# Tuning a nanobody against UPF0225 protein BJP39_16495

Target sequence: MRADGPCPCGLPTAYAACCGRFHAGTEAAPTPELLMRSRYSAFVVRDEPYLLRTWAAATRPDGVDFDPELHWTGLEILAASDGTLFHTTGTVMFTAHYTRAGTPGALREHSRFEKTDGRWVYVDGSFD

Starting nanobody: EVQLVESGGGLVQAGGSLRLSCVASGITVRFSFLAWYRQPPGNERDWVATIWAKIVTYADSVKGRFTVSRDNAKNTLYLQMNSLEPEDTATYYCWDKFNNIWGQGTLVTVSS

Co-folded model of the target and the binder:
């Protein structure tokens, strides 16, 4: 991933100044939406360590299986809960677009997040 | 070409356990988006659990009692069902979202 290229999450900022700052570990995502965007970008760049450290301990797998035939082509945030200082749980609903073995498709997830030790982490999600 | 074959269903008393298997061919279970559904007698199919990219989710009615796992070497998806209740009686199906393929199902009957 080029540091000065567009961020995969769809925000109009270069990767290094967008999700790249979270992947580098210099900042933590401050809201459920930004965490979700950063995790989507981590799937695009196949950053397993970032995915695991932003996963709630109770639901964290021992590793991530990146399908070599699956290519992410876009992210659309449909709804997100507010991530104010007072909230400790949050949700994001999104559609992730992909091609798999050359065939386009999409999946929709309703994702749950929680704040642990001042940092948002992914808990689980349901798919349509 | 793509096939899913469920097995392991049967008659079990309430409180008992069963493990269902879904053997896949024509796809690689490790990378697949797979789900368990069940169809109670006279009802529509209900979602039970999903596994994709190490993300596993469960319907509220089965959380804590059912566990999804897979054996990549055997290309098989499992559903471990514990603390079974009569309400769990259904034909259980596995489903592959990417190819939209269903298995033929395996019947689970839980007697009181």
């Amino acid at each position: 991933m080029r540091a000065d290229g567009p961020c995969p999450c769809g925000l109009p900022t270069a990767y290094a100044a967008c999700c790249g700052r979270f992947h580098a570990g210099t900042e933590a995502a401050p809201t459920p939406e930004l965490l979700m965007r950063s995790r989507y970008s981590a799937f695009v760049v196949r950053d397993e360590p970032y995915l695991l450290r932003t996963w709630a301990a109770a639901t964290r797998p021992d590793g991530v299986d990146f399908d070599p035939e699956l290519h992410w082509t876009g992210l659309e945030i449909l709804a997100a809960s507010d991530g104010t200082l007072f909230h400790t749980t949050g949700t994001v609903m999104f559609t992730a677009h992909y091609t798999r073995a050359g065939t386009p498709g999409a999946l929709r997830e309703h994702s749950r997040f929680e704040k642990t030790d001042g940092r948002w982490v992914y808990v689980d999600g349901s798919f349509d | 070409e793509v096939q899913l074959v469920e097995s392991g269903g049967g008659l079990v008393q309430a409180g008992g356990s069963l493990r269902l298997s879904c053997v896949a061919s024509g796809i690689t279970v490790r990378f697949s988006f797979l789900a368990w559904y069940r169809q109670p007698p006279g009802n529509e199919r209900d979602w039970v659990a999903t596994i994709w990219a190490k993300i596993v989710t469960y319907a509220d009615s089965v959380k804590g009692r059912f566990t999804v796992s897979r054996d990549n070497a055997k290309n098989t998806l499992y559903l471990q069902m514990n603390s079974l209740e009569p309400e769990d009686t259904a034909t259980y199906y596995c489903w592959d979202k990417f190819n939209n393929i269903w298995g033929q199902g395996t019947l689970v009957t839980v007697s009181s």

The site combines the target's strand residues W72, Y98, L107 and F127 with a loop carrying D65, F66, D67 and P68. Every structure and binding effect here is computed, not observed.

Numbering is sequential along each chain, without an antibody scheme. All mutations are in the binder, whose variable loops are CDR1 to CDR3. Each mutant is built on and compared with the reference, the best design so far.

## 1. T57A and F98G

Problem: What follows from T57A in CDR2 with F98G in CDR3?

Solution: The pair is predicted to diminish binding greatly. Binder T57 hydrogen-bonds to the backbone of target G125, and binder F98 rests against target Y98 and R100. The mutant cannot be placed reliably, and either truncation could be responsible.

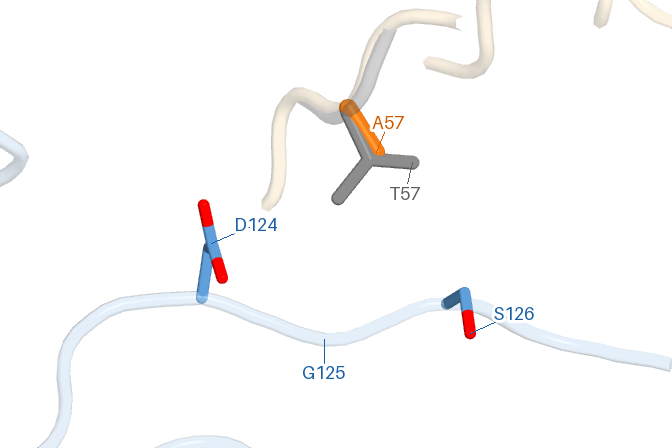
T57A overlaid on the reference pose near target D124, G125 and S126, with the old side chain gray, the new orange and the target blue. These views use one predicted model apiece and draw its polar contacts as dashes; the description keeps to bonds found in a majority of the models.

## 2. F98E

Problem: How does F98E fare in CDR3?

Solution: It is predicted to diminish binding sharply, leaving no dependable pose. Glutamate could in principle pair with target R100, but probably cannot replace a ring lying against that arginine and target Y98.

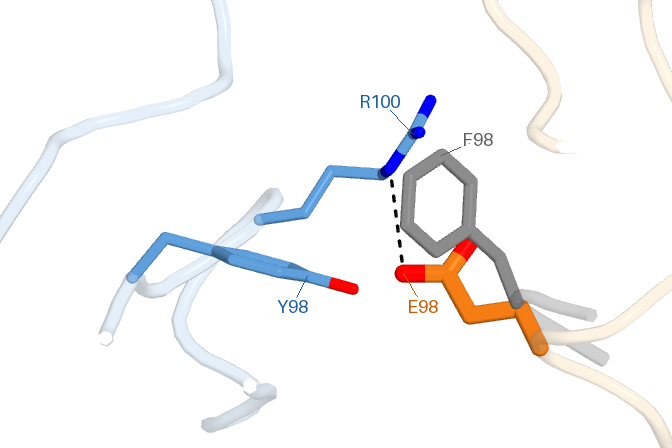
F98E beside target Y98 and R100.

## 3. F31W and W52T

Problem: What do F31W in CDR1 and W52T in CDR2 do together?

Solution: They are predicted to diminish binding severely. Binder F31 lies along target D65 to P68, while binder W52 meets target W72, L107 and F127. With the pose now uncertain, crowding at 31 and lost hydrophobic surface at 52 are both plausible causes.

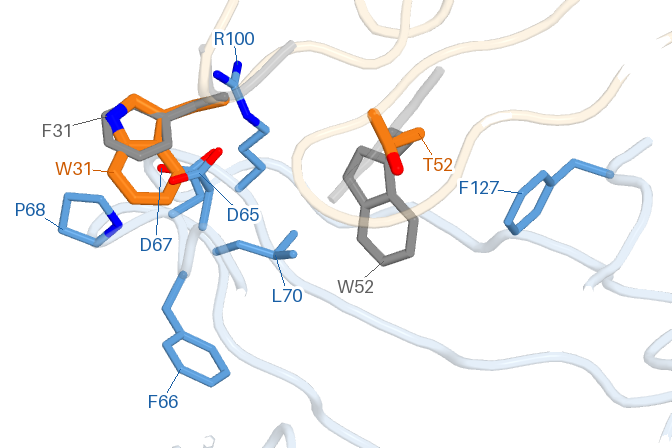
F31W and W52T overlaid on the reference pose near target D65 to P68, L70 and F127.

## 4. F33Q

Problem: What is the effect of F33Q in CDR1?

Solution: This mutation is predicted to diminish binding greatly, and no reliable pose emerges. Binder F33 sits against target F127, a nonpolar ring that likely makes a poor partner for glutamine's amide.

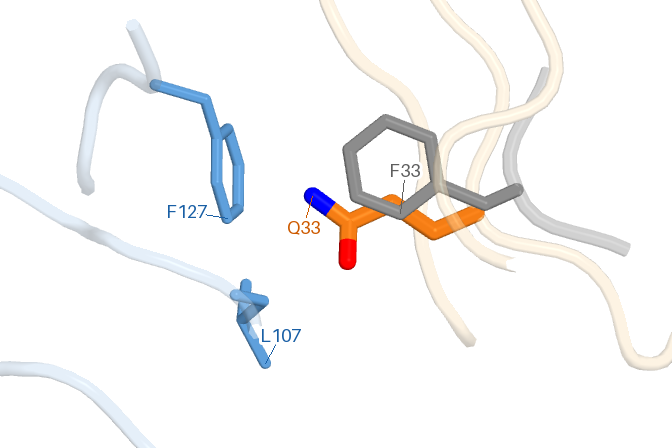
F33Q beside target L107 and F127.

## 5. A53S and I55D

Problem: How does CDR2 respond to A53S with I55D?

Solution: The combination is predicted to diminish binding, and its placement is uncertain. Binder A53 only grazes the target, whereas binder I55 nestles against target W55, Y122 and F127. A charge among those rings may be costly, though neither mutation is isolated.

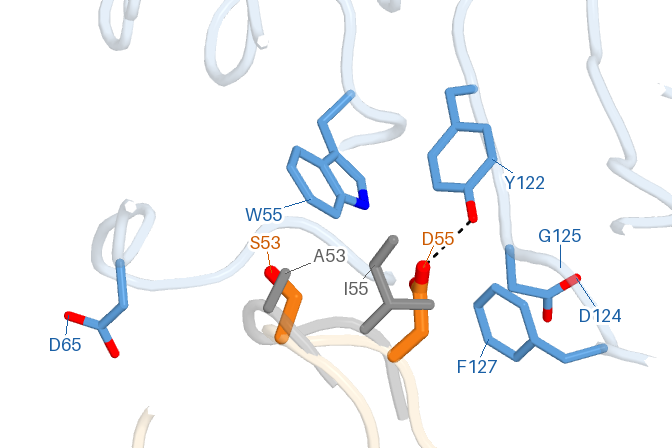
A53S and I55D near target W55, D65, Y122 and F127.

## 6. W52F

Problem: What does W52F do in CDR2?

Solution: Predicted binding stays about level. Phenylalanine keeps the contacts with target W72, L107 and F127 and adds L70, so a smaller aromatic appears sufficient. The reference retains W52.

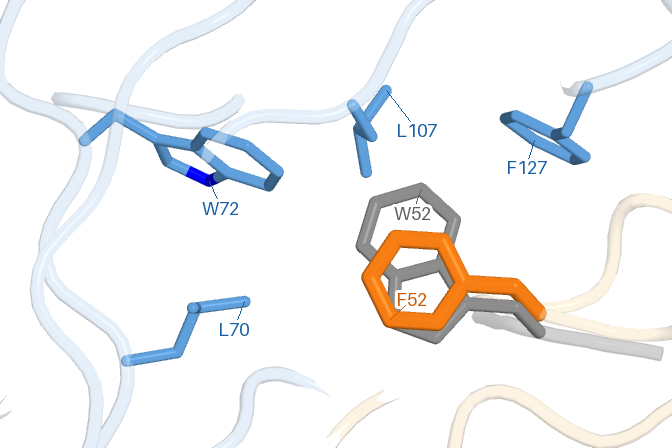
W52F among target L70, W72, L107 and F127.

## 7. F31A and I55R

Problem: What happens with F31A in CDR1 and I55R in CDR2?

Solution: The mutant is predicted to diminish binding steeply and has no trustworthy pose. Alanine removes the ring lying on target D65 to P68, and arginine brings charge toward target W55, Y122 and F127. Either could hurt.

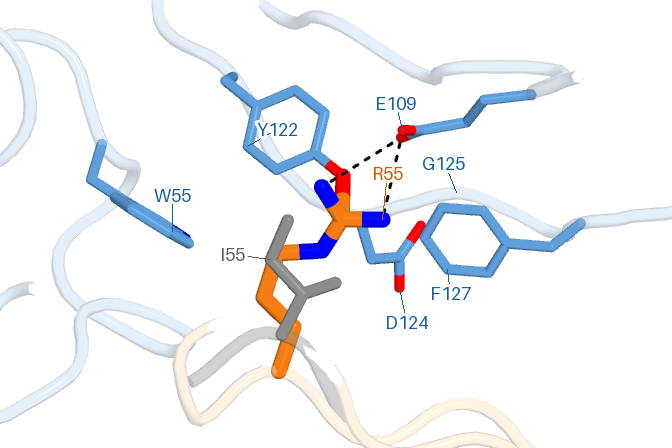
I55R near target W55, E109, Y122 and F127.

## 8. F31N

Problem: How does F31N fare in CDR1?

Solution: Alone, it is predicted to diminish binding greatly. The pose becomes unreliable, suggesting that a small amide cannot replace the broad ring against target D65 to P68, despite that loop's polar residues.

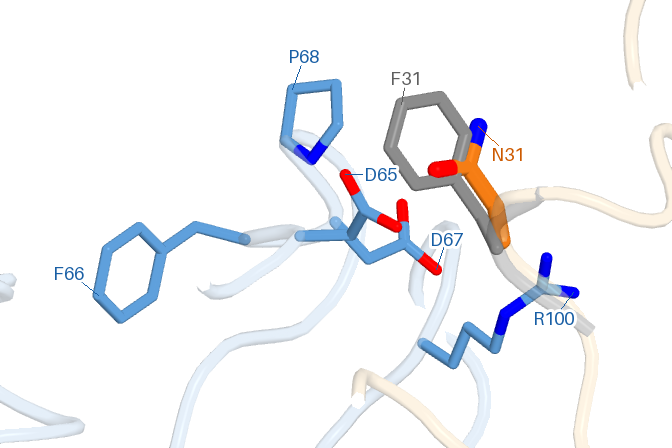
F31N overlaid on the reference pose beside target D65 to P68 and R100.

## 9. T57I

Problem: What comes of T57I in CDR2?

Solution: It is predicted to diminish binding, with no settled pose. Isoleucine is branched like threonine but lacks the hydroxyl, so it may forfeit the hydrogen bond to target G125 without gaining anything in return.

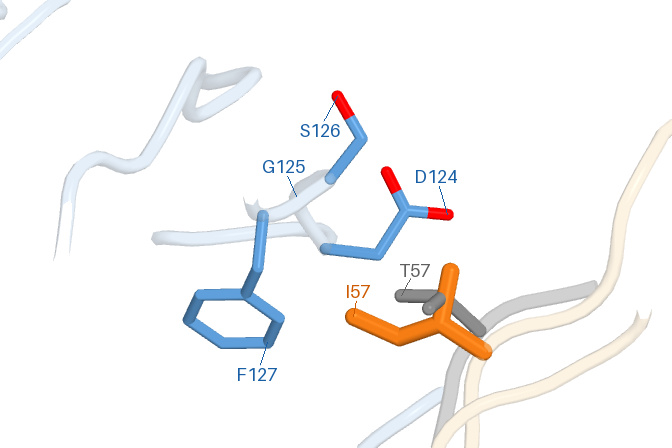
T57I beside target D124, G125, S126 and F127.

## 10. K54G and K97R

Problem: What results from K54G in CDR2 with K97R in CDR3?

Solution: Together they are predicted to boost binding greatly, and this mutant becomes the reference. Binder G54 gives up lysine's packing on target P61, salt bridge to D62 and hydrogen bond to G63, but neighboring A53 gains a backbone-to-backbone hydrogen bond with target D65. Binder R97 keeps touching target L107 and now hydrogen-bonds to the backbone of D128.

Binder W52 and I55 leave target F127, and I55 also leaves Y122. Glycine may let CDR2 resettle while arginine adds an anchor, but their contributions cannot be separated.

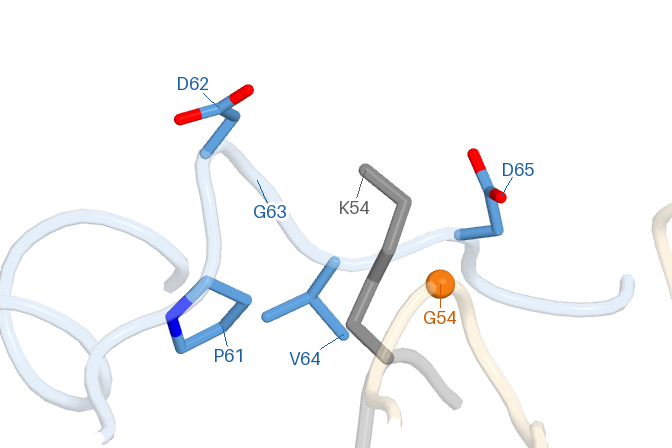
K54G beside target P61 to D65.

## 11. V56P

Problem: What does V56P do in CDR2?

Solution: Proline is predicted to boost binding and is carried forward. Neither residue touches the target consistently, yet binder W52 regains target F127. Proline's restricted backbone may hold the loop in a favorable shape.

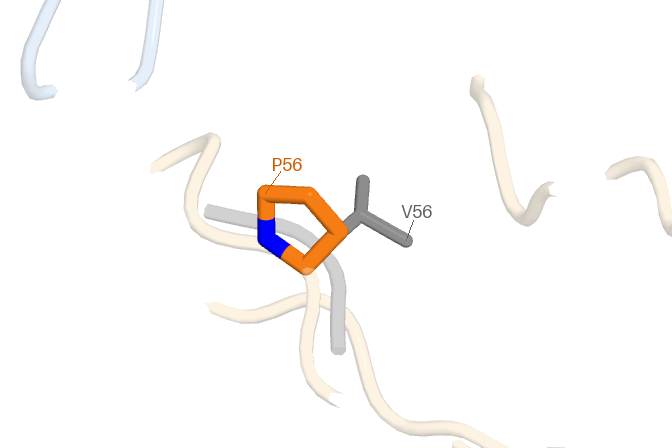
V56P, with no target residue near enough to draw.

## 12. F31Y

Problem: What is the effect of F31Y in CDR1?

Solution: Binding is predicted to change little, so F31 stays. Tyrosine preserves packing against target F66, D67 and P68, although a backbone hydrogen bond to target R100 disappears. The ring seems to matter more than that bond.

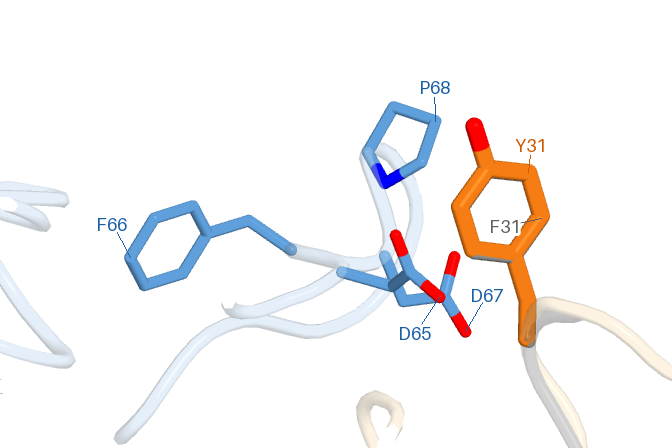
F31Y beside target D65 to P68.

## 13. R30A and A53N

Problem: How do R30A in CDR1 and A53N in CDR2 fare?

Solution: These mutations are predicted to diminish binding sharply, leaving the pose in doubt. Both positions engage target D65: alanine removes binder R30's salt bridge, and asparagine might crowd the backbone pairing at 53. The blame cannot be divided.

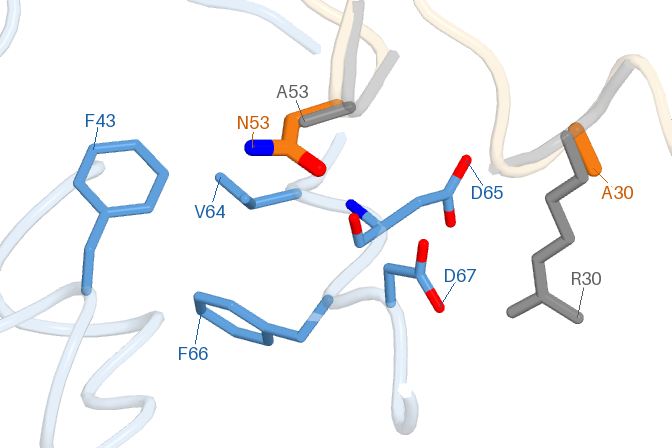
R30A and A53N overlaid on the reference pose near target F43 and V64 to D67.

## 14. F33Y and R97M

Problem: What follows from F33Y in CDR1 with R97M in CDR3?

Solution: The pair is predicted to diminish binding greatly. Binder Y33 keeps target F127 but loses L107. Binder M97 touches target Y98 and L107 but cannot hydrogen-bond to D128 as arginine does. Binder W52 loses target L107 and F127, and new contacts from binder W47, T50 and A53 apparently do not compensate.

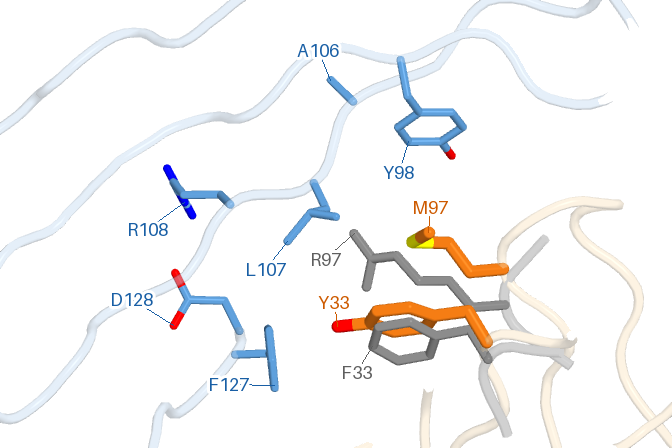
F33Y and R97M near target Y98, L107, F127 and D128.

## 15. F33Y

Problem: What does F33Y do by itself?

Solution: It too is predicted to diminish binding greatly, so the previous drop need not involve R97M. The ring still meets target L107 and F127, while binder W52 loses F127. Contacts explain little here; as with glutamine, a polar group may be unwelcome.

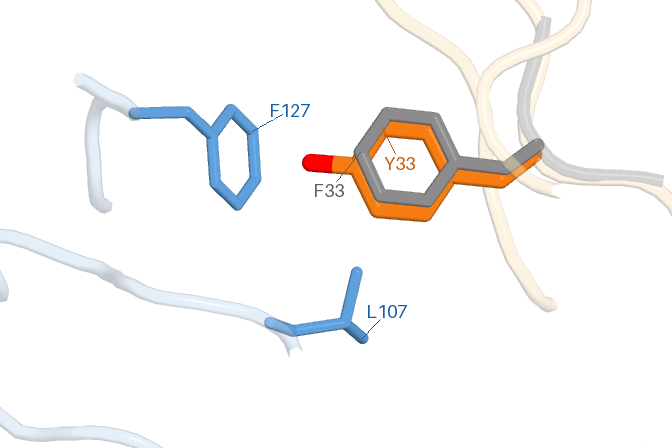
F33Y beside target L107 and F127.

## 16. T57Y

Problem: How does T57Y fare in CDR2?

Solution: Tyrosine is predicted to boost binding and joins the reference. Binder T57 by now only brushes target D124 and G125, whereas Y57 lies against G125 and F127. A flat ring may cover this strand better than branched isoleucine can. Binder D60 also gains a salt bridge with target R112, though binder W52 loses target L107 and F127.

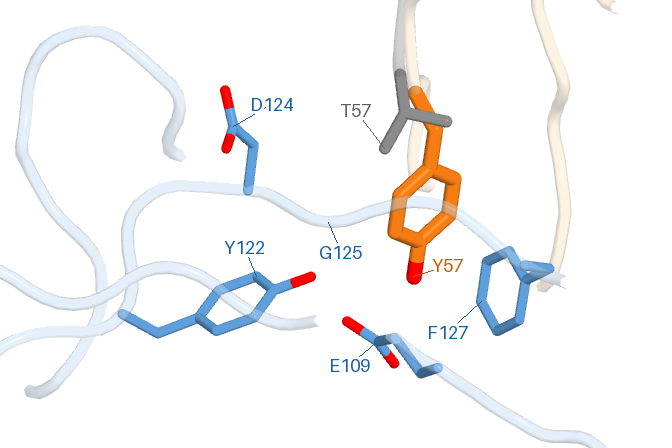
T57Y near target Y122, D124, G125 and F127.

## 17. A53G

Problem: What comes of A53G in CDR2?

Solution: No real change in binding is predicted, and A53 remains. The hydrogen bond to target D65 survives, as expected for one made by the backbone. Nearby contacts shuffle, with binder W52 trading target F43 for L107.

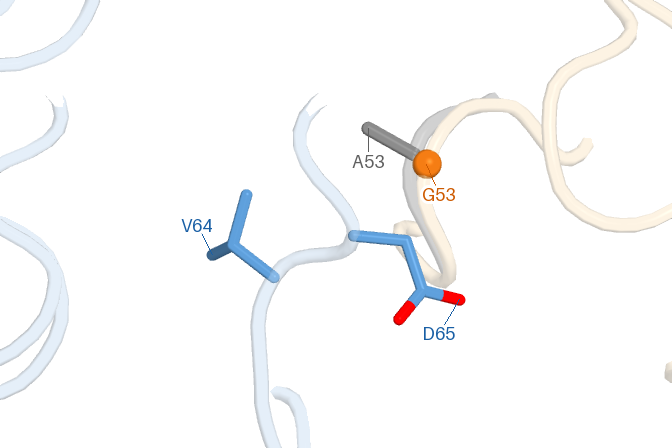
A53G beside target V64 and D65.

## 18. F31L and Y57S

Problem: What happens with F31L in CDR1 and Y57S in CDR2?

Solution: This mutant is predicted to diminish binding. Binder L31 holds target D67 and R100 but loses F66 and P68. Binder S57 hydrogen-bonds to target G125 but no longer reaches F127. Losing either ring could account for the decline.

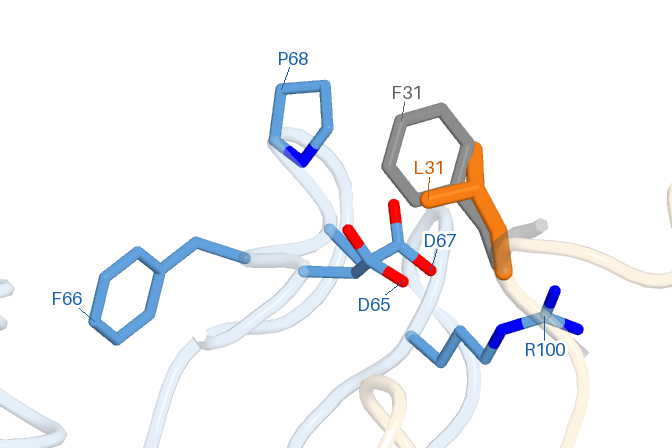
F31L beside target D65 to P68 and R100.

## 19. I55A

Problem: What does I55A do in CDR2?

Solution: Predicted binding is essentially unchanged, so I55 stays. Alanine keeps target W55 and swaps F43 for P61. Binder W52 shifts from target F43 to L70 and L107, and binder D60 loses its salt bridge. Bulk at 55 seems dispensable in this reference.

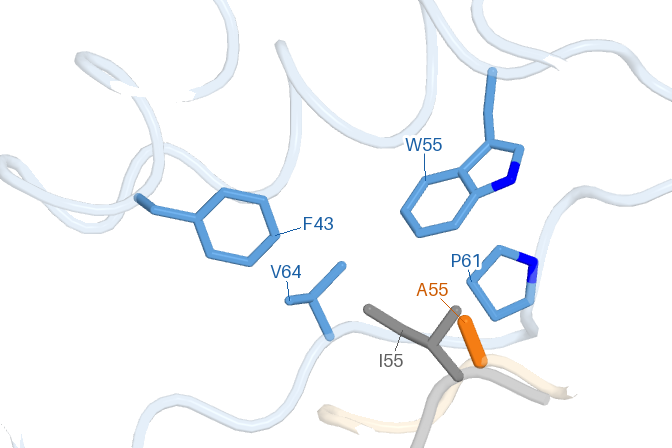
I55A near target F43, W55, P61 and V64.

## What this target wants

The best design is mutant 16, carrying K54G, V56P, T57Y and K97R. It has a confidently modelled interface and is predicted to bind far better than the start.

Final nanobody: EVQLVESGGGLVQAGGSLRLSCVASGITVRFSFLAWYRQPPGNERDWVATIWAGIPYYADSVKGRFTVSRDNAKNTLYLQMNSLEPEDTATYYCWDRFNNIWGQGTLVTVSS

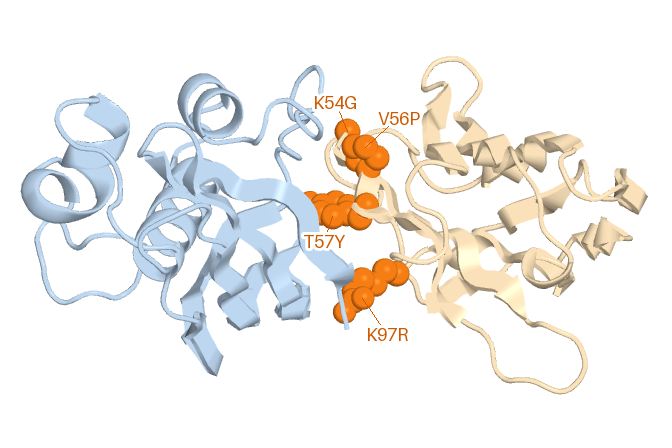
The final complex, with the target pale blue, the binder pale orange and the mutated side chains as orange spheres.

The predictions favor aromatic rings at the binder's main contacts: phenylalanine or tyrosine at 31 against target F66 to P68, phenylalanine at 33 against L107 and F127, tryptophan or phenylalanine at 52 against W72, tyrosine at 57 over G125 and F127, and phenylalanine at 98 against Y98 and R100.

They also favor a CDR2 with a small residue at 53, glycine at 54, proline at 56 and a nonpolar residue at 55. Binder R30 and R70 pair with target D65, and binder R97 reaches the backbone of target D128, although none of these arginines is tested alone and G54 arrives only with R97.

The clearest mutations to avoid are asparagine at 31, glutamine or tyrosine at 33, isoleucine at 57 and glutamate at 98. Charge at 55 also looks unfavorable, on the weaker evidence of double mutants.